# Tuning a minibinder against a Streptomyces VWA domain

The starting design is a 65-residue minibinder that lays its second and third helices against a VWA domain-containing protein from Streptomyces. All structures and binding effects described here are computed, and none has been measured.

Target sequence, possibly one domain of the full protein: MYLVLDRSGSMRGYFKDGSAQRLGEQTLALASQFGQDRVRVVFFSTEIDGTGELTGASYENRIDELHASLGRMGRTNYHLAVEEVLALHAKGDDPTGPAFVVFQTDGAPESRTAATAALTAAADRPVFWQFVAFGEHDAKAFDYLRKLTTEGTGGLSNVGFFHAGPAPKDLSDTELYDGLLTVWRP

Starting binder: SYKAELKAMTPEEQQAEIMKYLEIFKELKEANGGNPVETPAEKAVRKVMKEFFEVFMEHFLKENQ

Computed backbone of the complex, before any changes:
């Protein structure tokens, strides 16, 4: 299981208020229930800012520690995060096995064309991309993600979208997991 | 097999089933006091959860092929 964390400048509040750390803890707990013993973490902004992992032995404040060790926050280059996850998966223990990606963001990609190209190129890989949006429910910044996942509008079947809202740290495990694992499609 | 039963369910039934087992596992963990050595009940539920993950991933990845 992978956790991709948007580290663009607008994410500062969500790192400070513990929302990113809580998502990491909730993601590790979910991975553990599926019999996986770690979550691979990718931070992206203008570049891949860094990578790391969460385990049962190393999860307390771990997202905050990794974030604090990294340089300046930047923009929102989705395509680099997609490419990094695919590279990590290809080098992993089971490169042909299924991978579930929790892709957290608070905004639209810098390049919708590059993001769509990367996700389309990944469509034959055994990877499911579950996007998790932090922010206001009506934000136009998420129109790209809604379109990307809506059938009948050219959406991708290996991509999901869950809007966690403006206070994601307040979501229960049940609320988050229901959103992450929704098999229903409009 | 349980996988076969899961695949025969509707998407709404699958969603309800996975959420049920997530809650059962949480309750079993609380009852065990967070002990890192899993009980037989915890192991049984984890095995079911692994089968859910496989069916879930097969469902979403199939639609892309």
């Amino acid at each position: 299981m992978y956790l991709v964390l948007d580290r663009s400048g607008s994410m500062r509040g969500y790192f400070k208020d513990g929302s990113a750390q809580r998502l990491g803890e909730q993601t590790l707990a979910l991975a553990s229930q599926f019999g996986q013993d770690r979550v691979r973490v990718v931070f992206f902004s203008t570049e891949i800012d860094g990578t790391g992992e969460l385990t049962g032995a190393s999860y307390e404040n771990r997202i905050d520690e990794l974030h604090a060790s990294l340089g300046r926050m930047g923009r929102t280059n989705y395509h680099l995060a997609v490419e990094e996850v695919l590279a990590l998966h290809a080098k992993g223990d089971d490169p042909t096995g299924p991978a579930f990606v929790v892709f957290q963001t608070d905004g639209a990609p810098e390049s919708r064309t590059a993001a769509t190209a990367a996700l389309t190129a990944a469509a034959d890989r055994p990877v499911f991309w579950q996007f998790v949006a932090f922010g206001e429910h009506d934000a136009k910044a998420f129109d790209y993600l809604r379109k990307l996942t809506t059938e009948g509008t050219g959406g991708l079947s290996n991509v999901g979208f869950f809007h966690a809202g403006p206070a994601p740290k307040d979501l229960s495990d049940t609320e988050l997991y229901d959103g992450l694992l929704t098999v229903w499609r409009p | 097999s349980y996988k076969a039963e899961l695949k025969a369910m509707t998407p709404e039934e699958q969603q309800a089933e996975i959420m049920k087992y997530l809650e059962i596992f949480k309750e079993l963990k609380e009852a065990n006091g967070g002990n890192p050595v899993e009980t037989p009940a915890e192991k049984a539920v984890r095995k079911v959860m692994k089968e859910f993950f496989e069916v879930f991933m097969e469902h979403f990845l199939k639609e892309n092929q």

On binder helix 2, Q15 hydrogen-bonds to target D178, while I18, M19, L22 and F25 cover a surface that includes target Q33, F34, Y177 and L181. On helix 3, R46 hydrogen-bonds to the backbone of target S32, and M49 rests on target Q33 and F34. Binder F53, F56, M57, F60 and L61 continue across a largely nonpolar patch around target F100 and F128.

Each trial makes one or more substitutions in the parent, meaning the best design so far, and is judged against it.

## Helix 3, from target F34 to F128

Trial 1. Following M49L, the target is predicted to be bound better than by the parent. Leucine sits against target Q33 and F34, just as methionine does. The contacts alone do not explain the gain, though a less flexible side chain may cost less to hold in place. M49L is carried forward.

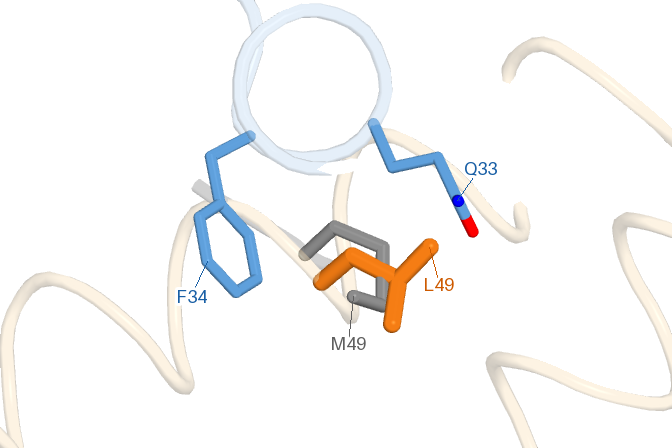
M49L beside target Q33 and F34, with the old side chain in gray, the new one in orange and target residues in blue. Only one of the repeated predictions is pictured each time, with dashes for its possible hydrogen bonds; a bond that most other predictions lack is treated as absent in the text.

Trial 2. The computed binding call for F60D is a loss. Binder F60, late in helix 3, touches target F128, S157, N158 and V183, whereas the aspartate cannot be placed reliably. A negative charge is probably costly beside the nonpolar members of that group. The parent stands.

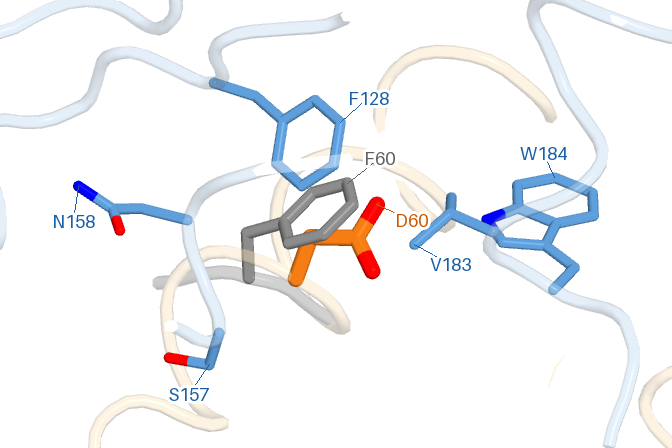
F60D with target F128, S157, N158 and V183.

Trial 3. The short version for F60Q: better predicted binding. Of the ring's former partners, glutamine keeps only target F128. Elsewhere, binder L22 gains target L30 and binder L61 gains target V127, while binder F56 leaves target F128. Position 60 apparently needs no ring, and a neutral, slimmer side chain may let its neighbors settle. This variant becomes the parent.

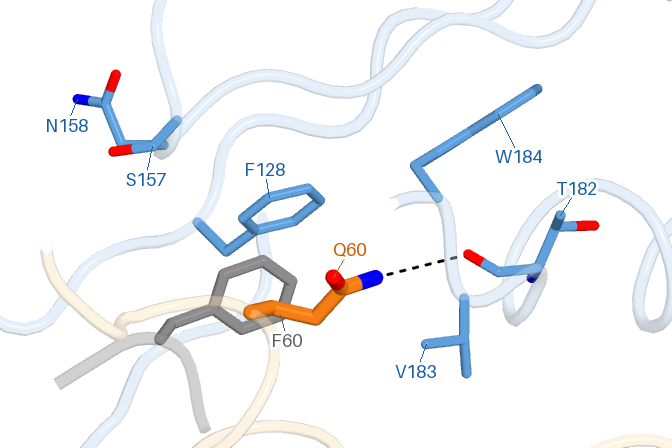
F60Q with target F128, S157, N158, T182 and V183.

Trial 4. In models of the complex, the F56V+E63T variant binds far less favorably than the parent. Binder F56 lies against target F100, L181 and V183, while E63 only grazes target S157. Neither replacement has a dependable modelled position. Losing the large ring is the likelier cause, but the paired substitutions cannot be separated. Both are dropped.

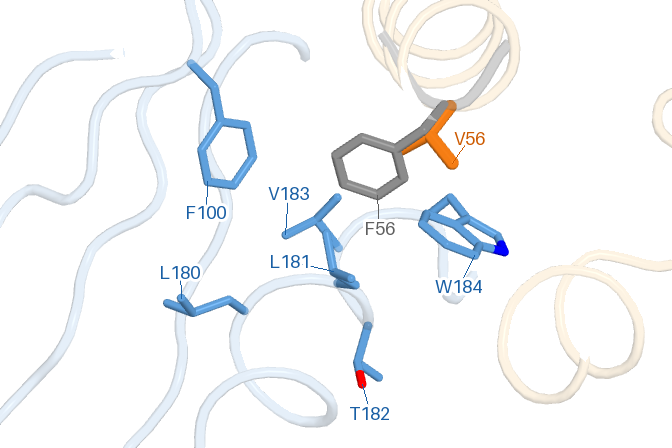
F56V with target F100, L181 and V183.

## Both helices around target Q33 and F34

Trial 5. Once L22Y is in the sequence, affinity is expected to be much lower. On helix 2, leucine fits among target L30, Q33 and Y177. Tyrosine keeps the latter two and hydrogen-bonds to target D173, but gives up L30. New hydrogen bonds also form elsewhere, while binder K50 loses target F34 and binder M57 loses target A99. The ring may be too bulky for this site, and the parent keeps L22.

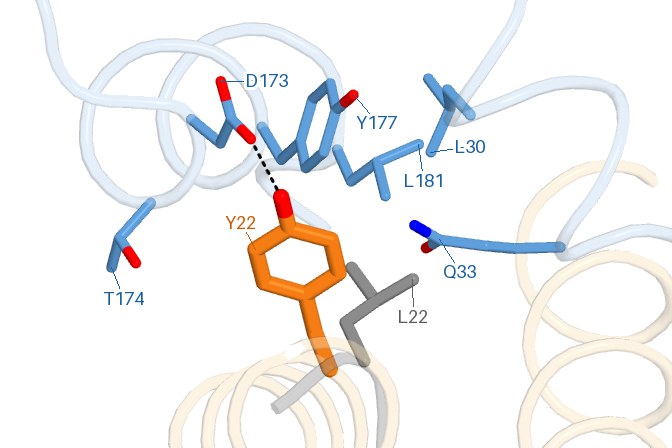
L22Y with target L30, Q33, D173 and Y177.

Trial 6. Following F53V, the target is predicted to be bound far more weakly than by the parent. From the middle of helix 3, F53 spans target F34 and F100, while the placement of valine is uncertain. Valine is probably too short to bridge those rings, and it is also less suited to a helix. The substitution is set aside.

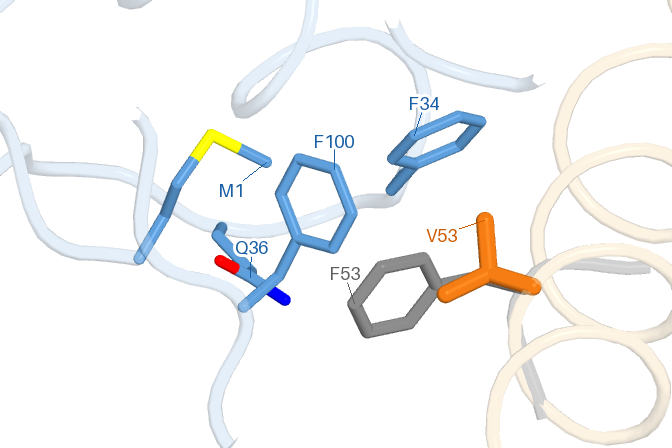
F53V with target F34, Q36 and F100.

## The target stretch from T174 to V183 and its neighbors

Trial 7. The predicted binding call for Q15K+R46K is a gain. On helix 2, K15 keeps glutamine's hydrogen bond to the backbone of target D178 and forms a salt bridge with its side chain. It also bonds to the backbone of target L181 and lies along target D178, L181 and V183. On helix 3, K46 preserves arginine's bond to target S32 and adds contact with target Q33. The new charge pair is a plausible contributor, though neither substitution is tested alone. Both enter the parent.

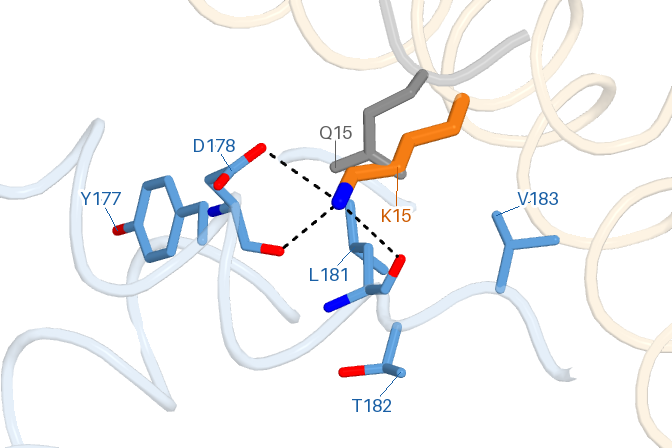
Q15K with target D178, L181 and V183.

Trial 8. The short version for I18P: much worse predicted binding. Isoleucine rests on target F34, whereas proline merely brushes target L181. Nearby, binder K15 loses its bonds to the backbone of target D178 and L181. Proline lacks the amide hydrogen that a helix relies on, so it probably distorts helix 2 as well as removing a nonpolar contact. I18 stays.

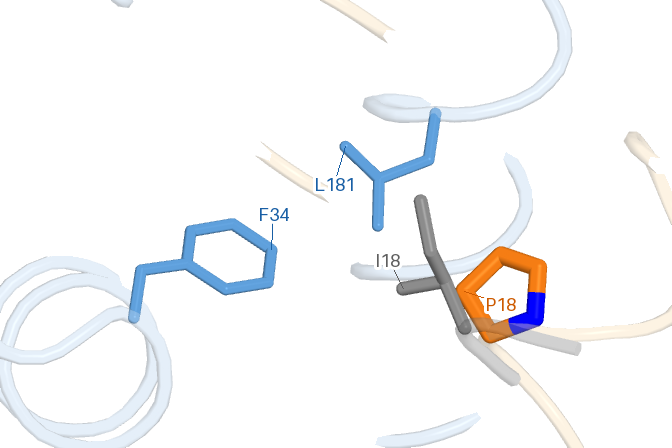
I18P with target F34 and L181.

Trial 9. In the modelled complex, the E12M+E23D variant binds about as favorably as the parent. Both helix 2 glutamates make only marginal contact. M12 now leans on target V183 and D23 hydrogen-bonds to target T174, but such peripheral contacts may add little when water competes for them. The parent is unchanged.

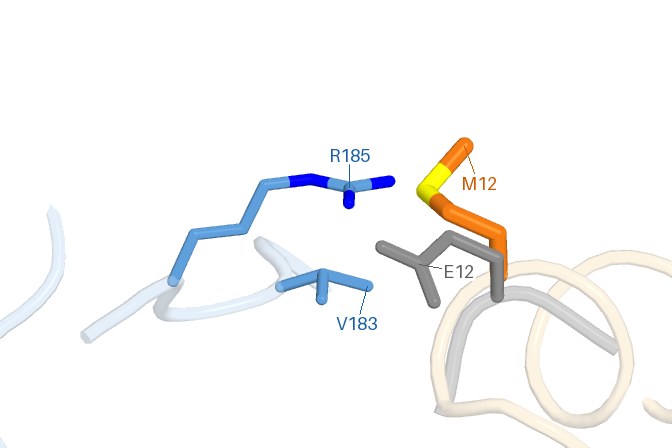
E12M with target V183 and R185.

Trial 10. Once K46L+Q60T is in the sequence, computed affinity is lower. On helix 3, L46 still touches target Q33 but cannot replace lysine's bond to the backbone of target S32. T60 still touches target F128 but lacks the bond to the backbone of target T182 that Q60 makes in this parent. Either missing bond could matter, and neither substitution is kept.

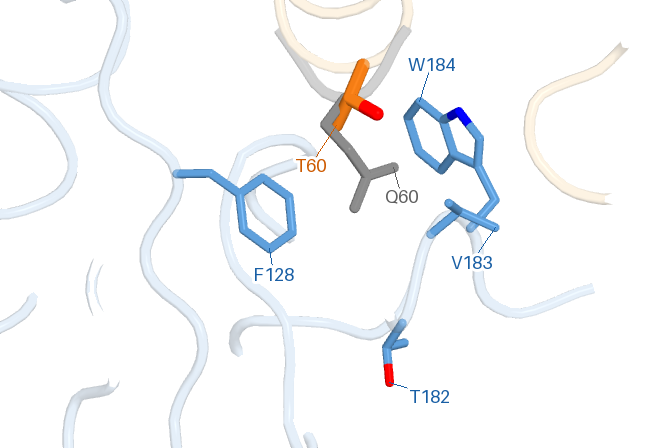
Q60T with target F128, T182 and V183.

Trial 11. Following K15R, the target is expected to be bound less well than by the parent. Arginine retains the salt bridge and backbone bond with target D178. However, it touches target T182 in place of L181 and V183, and the bond to the L181 backbone disappears. Positive charge alone seems insufficient, and lysine's narrower tip may fit better. K15 remains.

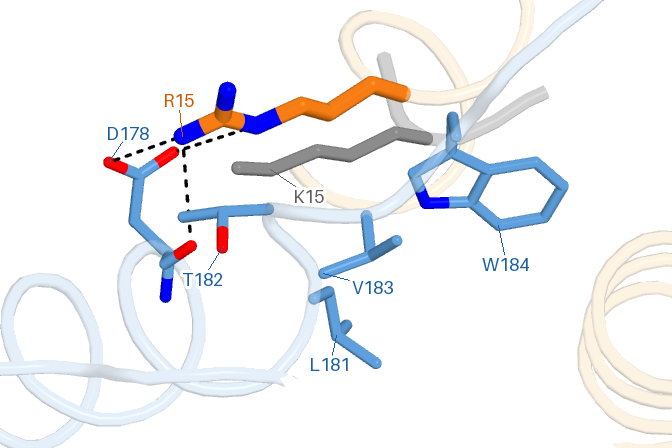
K15R with target D178, L181, T182 and V183.

## The rim near target V183 and the nonpolar face

Trial 12. The computed binding call for E12F+L49G is a large loss. Early in helix 2, F12 reaches target W184, where glutamate only skims target V183. On helix 3, glycine gives up most of leucine's contact with target Q33 and F34, and binder K46 and K50 lose their holds nearby. Glycine probably leaves a gap and loosens the helix, although F12 may share responsibility. Both are discarded.

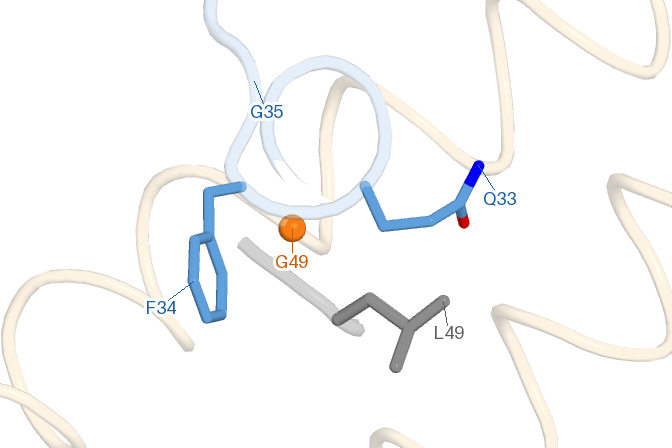
L49G with target Q33, F34 and G35.

Trial 13. The short version for P11A+F25Y: binding is predicted to improve. A11 settles against target V183, which proline hardly reaches, and Y25 lies on target Q33 as phenylalanine does. Alanine may let the start of helix 2 sit closer, or tyrosine's hydroxyl may suit a polar edge. Their effects are not separated, and both are carried forward.

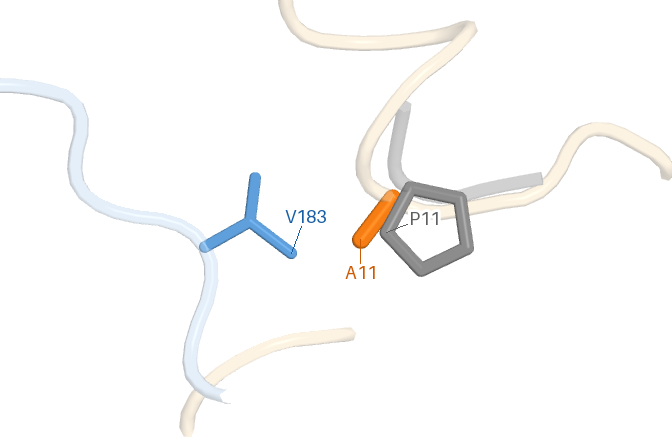
P11A with target V183.

Trial 14. In models of the complex, the K50V+L61S variant binds far less favorably than the parent. Both positions are on helix 3. V50 keeps lysine's contact with target F34. L61 covers target P98, P126, V127 and F128, whereas serine scarcely reaches P126. Uncovering that nonpolar patch is the likelier explanation, though valine may contribute. The parent stands.

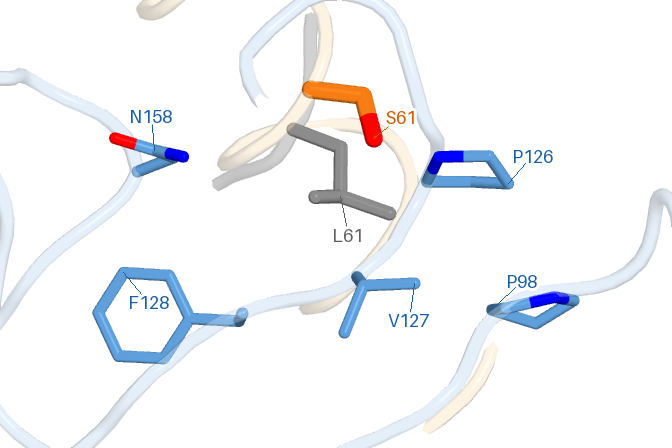
L61S with target P98, P126, V127 and F128.

Trial 15. Once F53Y is in the sequence, predicted affinity is lower. Tyrosine still spans target F34 and F100 and adds a hydrogen bond to target Q36. Farther away, binder F56 and M57 gain contacts, but A11 and K15 lose target V183, and binder E12 loses a salt bridge to target R185. Making room for the hydroxyl may disturb the seating of helix 2. F53 is retained.

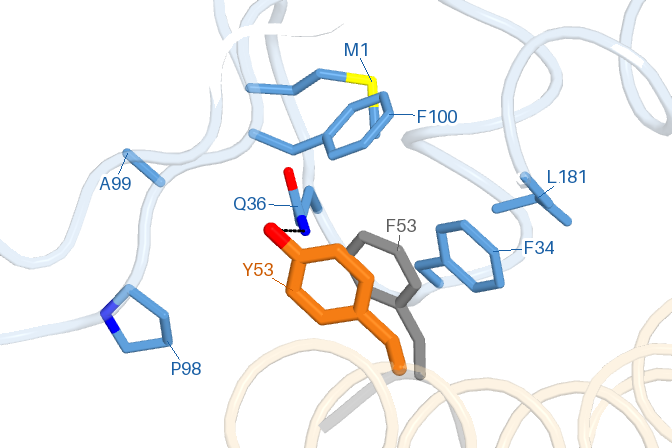
F53Y with target F34, Q36 and F100.

Trial 16. Following A11L, the target is predicted to be bound better than by the parent. Leucine meets target V183 as alanine does, while binder F56 loses its contact with that residue. With no new partner, the contacts do not settle the reason, but a larger nonpolar side chain may cover the valine more fully. A11L joins the parent.

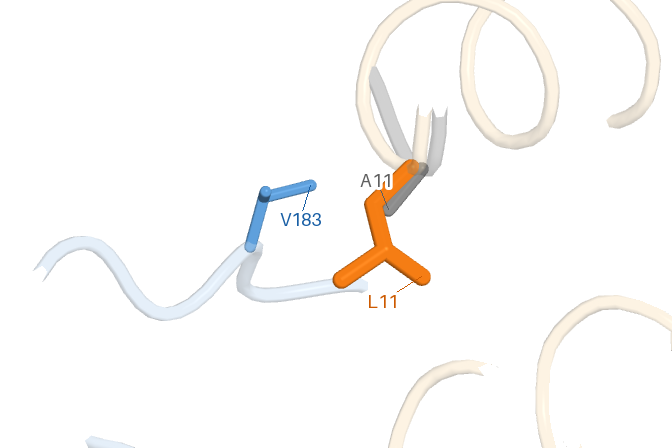
A11L with target V183.

## Helix 2 against target Y177

Trial 17. The computed binding call for M19K+L22H is a large loss. M19 lies on target Y177 and D178, whereas lysine finds no lasting partner. H22 keeps target Q33 and hydrogen-bonds to target S32, but loses leucine's contacts with target L30 and Y177. The binder shifts, and its K15 loses both bonds to the target backbone. Together, these polar replacements seem to undo a nonpolar anchor, and neither is kept.

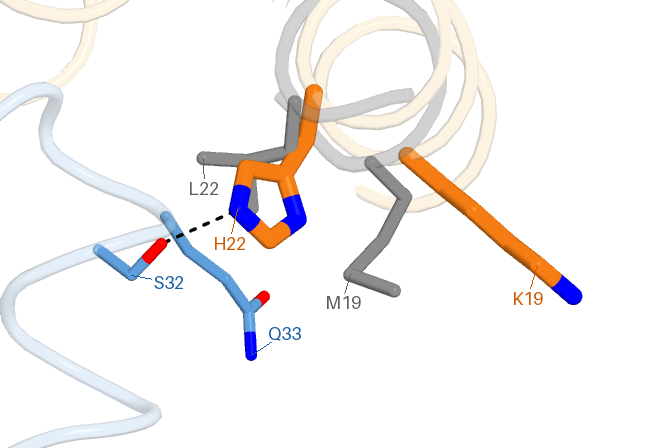
L22H and M19K with target S32 and Q33, the old binder overlaid on the new pose.

## The whole interface

The best design carries P11L+Q15K+F25Y+R46K+M49L+F60Q relative to the start. It is predicted to bind far better than the starting design, and its interface is modelled with confidence.

Best design: SYKAELKAMTLEEQKAEIMKYLEIYKELKEANGGNPVETPAEKAVKKVLKEFFEVFMEHQLKENQ

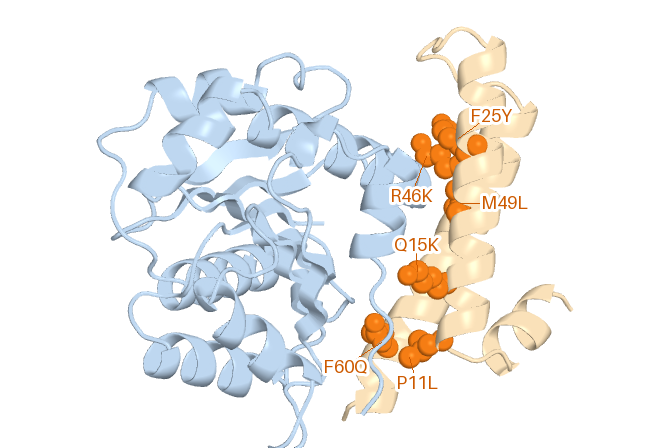
The final complex, with the target in pale blue, the binder in pale orange and side chains that differ from the start as orange spheres.

The predictions favor a binder with a continuous nonpolar face. On helix 2, that means I18 against target F34 and L181, with M19 and L22 around target Y177. On helix 3, it means leucine at 49 beside target F34, phenylalanine at 53 between target F34 and F100, and large nonpolar side chains at 56, 57 and 61. Support for positions 19, 56 and 61 comes from paired substitutions, and for 57 from contacts alone.

Around that face, the predictions favor leucine at 11 over target V183, lysine at 15 beside target D178, and neutral glutamine at 60 near target F128 and T182. Binder K46, bonded to the backbone of target S32, and Y25, on target Q33, each belong to a favorable pair. Positions 12 and 23 appear more tolerant.

The models disfavor proline or glycine within the contacting stretches of helix, smaller or polar replacements on the nonpolar face, and aspartate at 60. They also disfavor tyrosine at 22 or 53, where an added hydrogen bond does not appear to make up for a disturbed fit.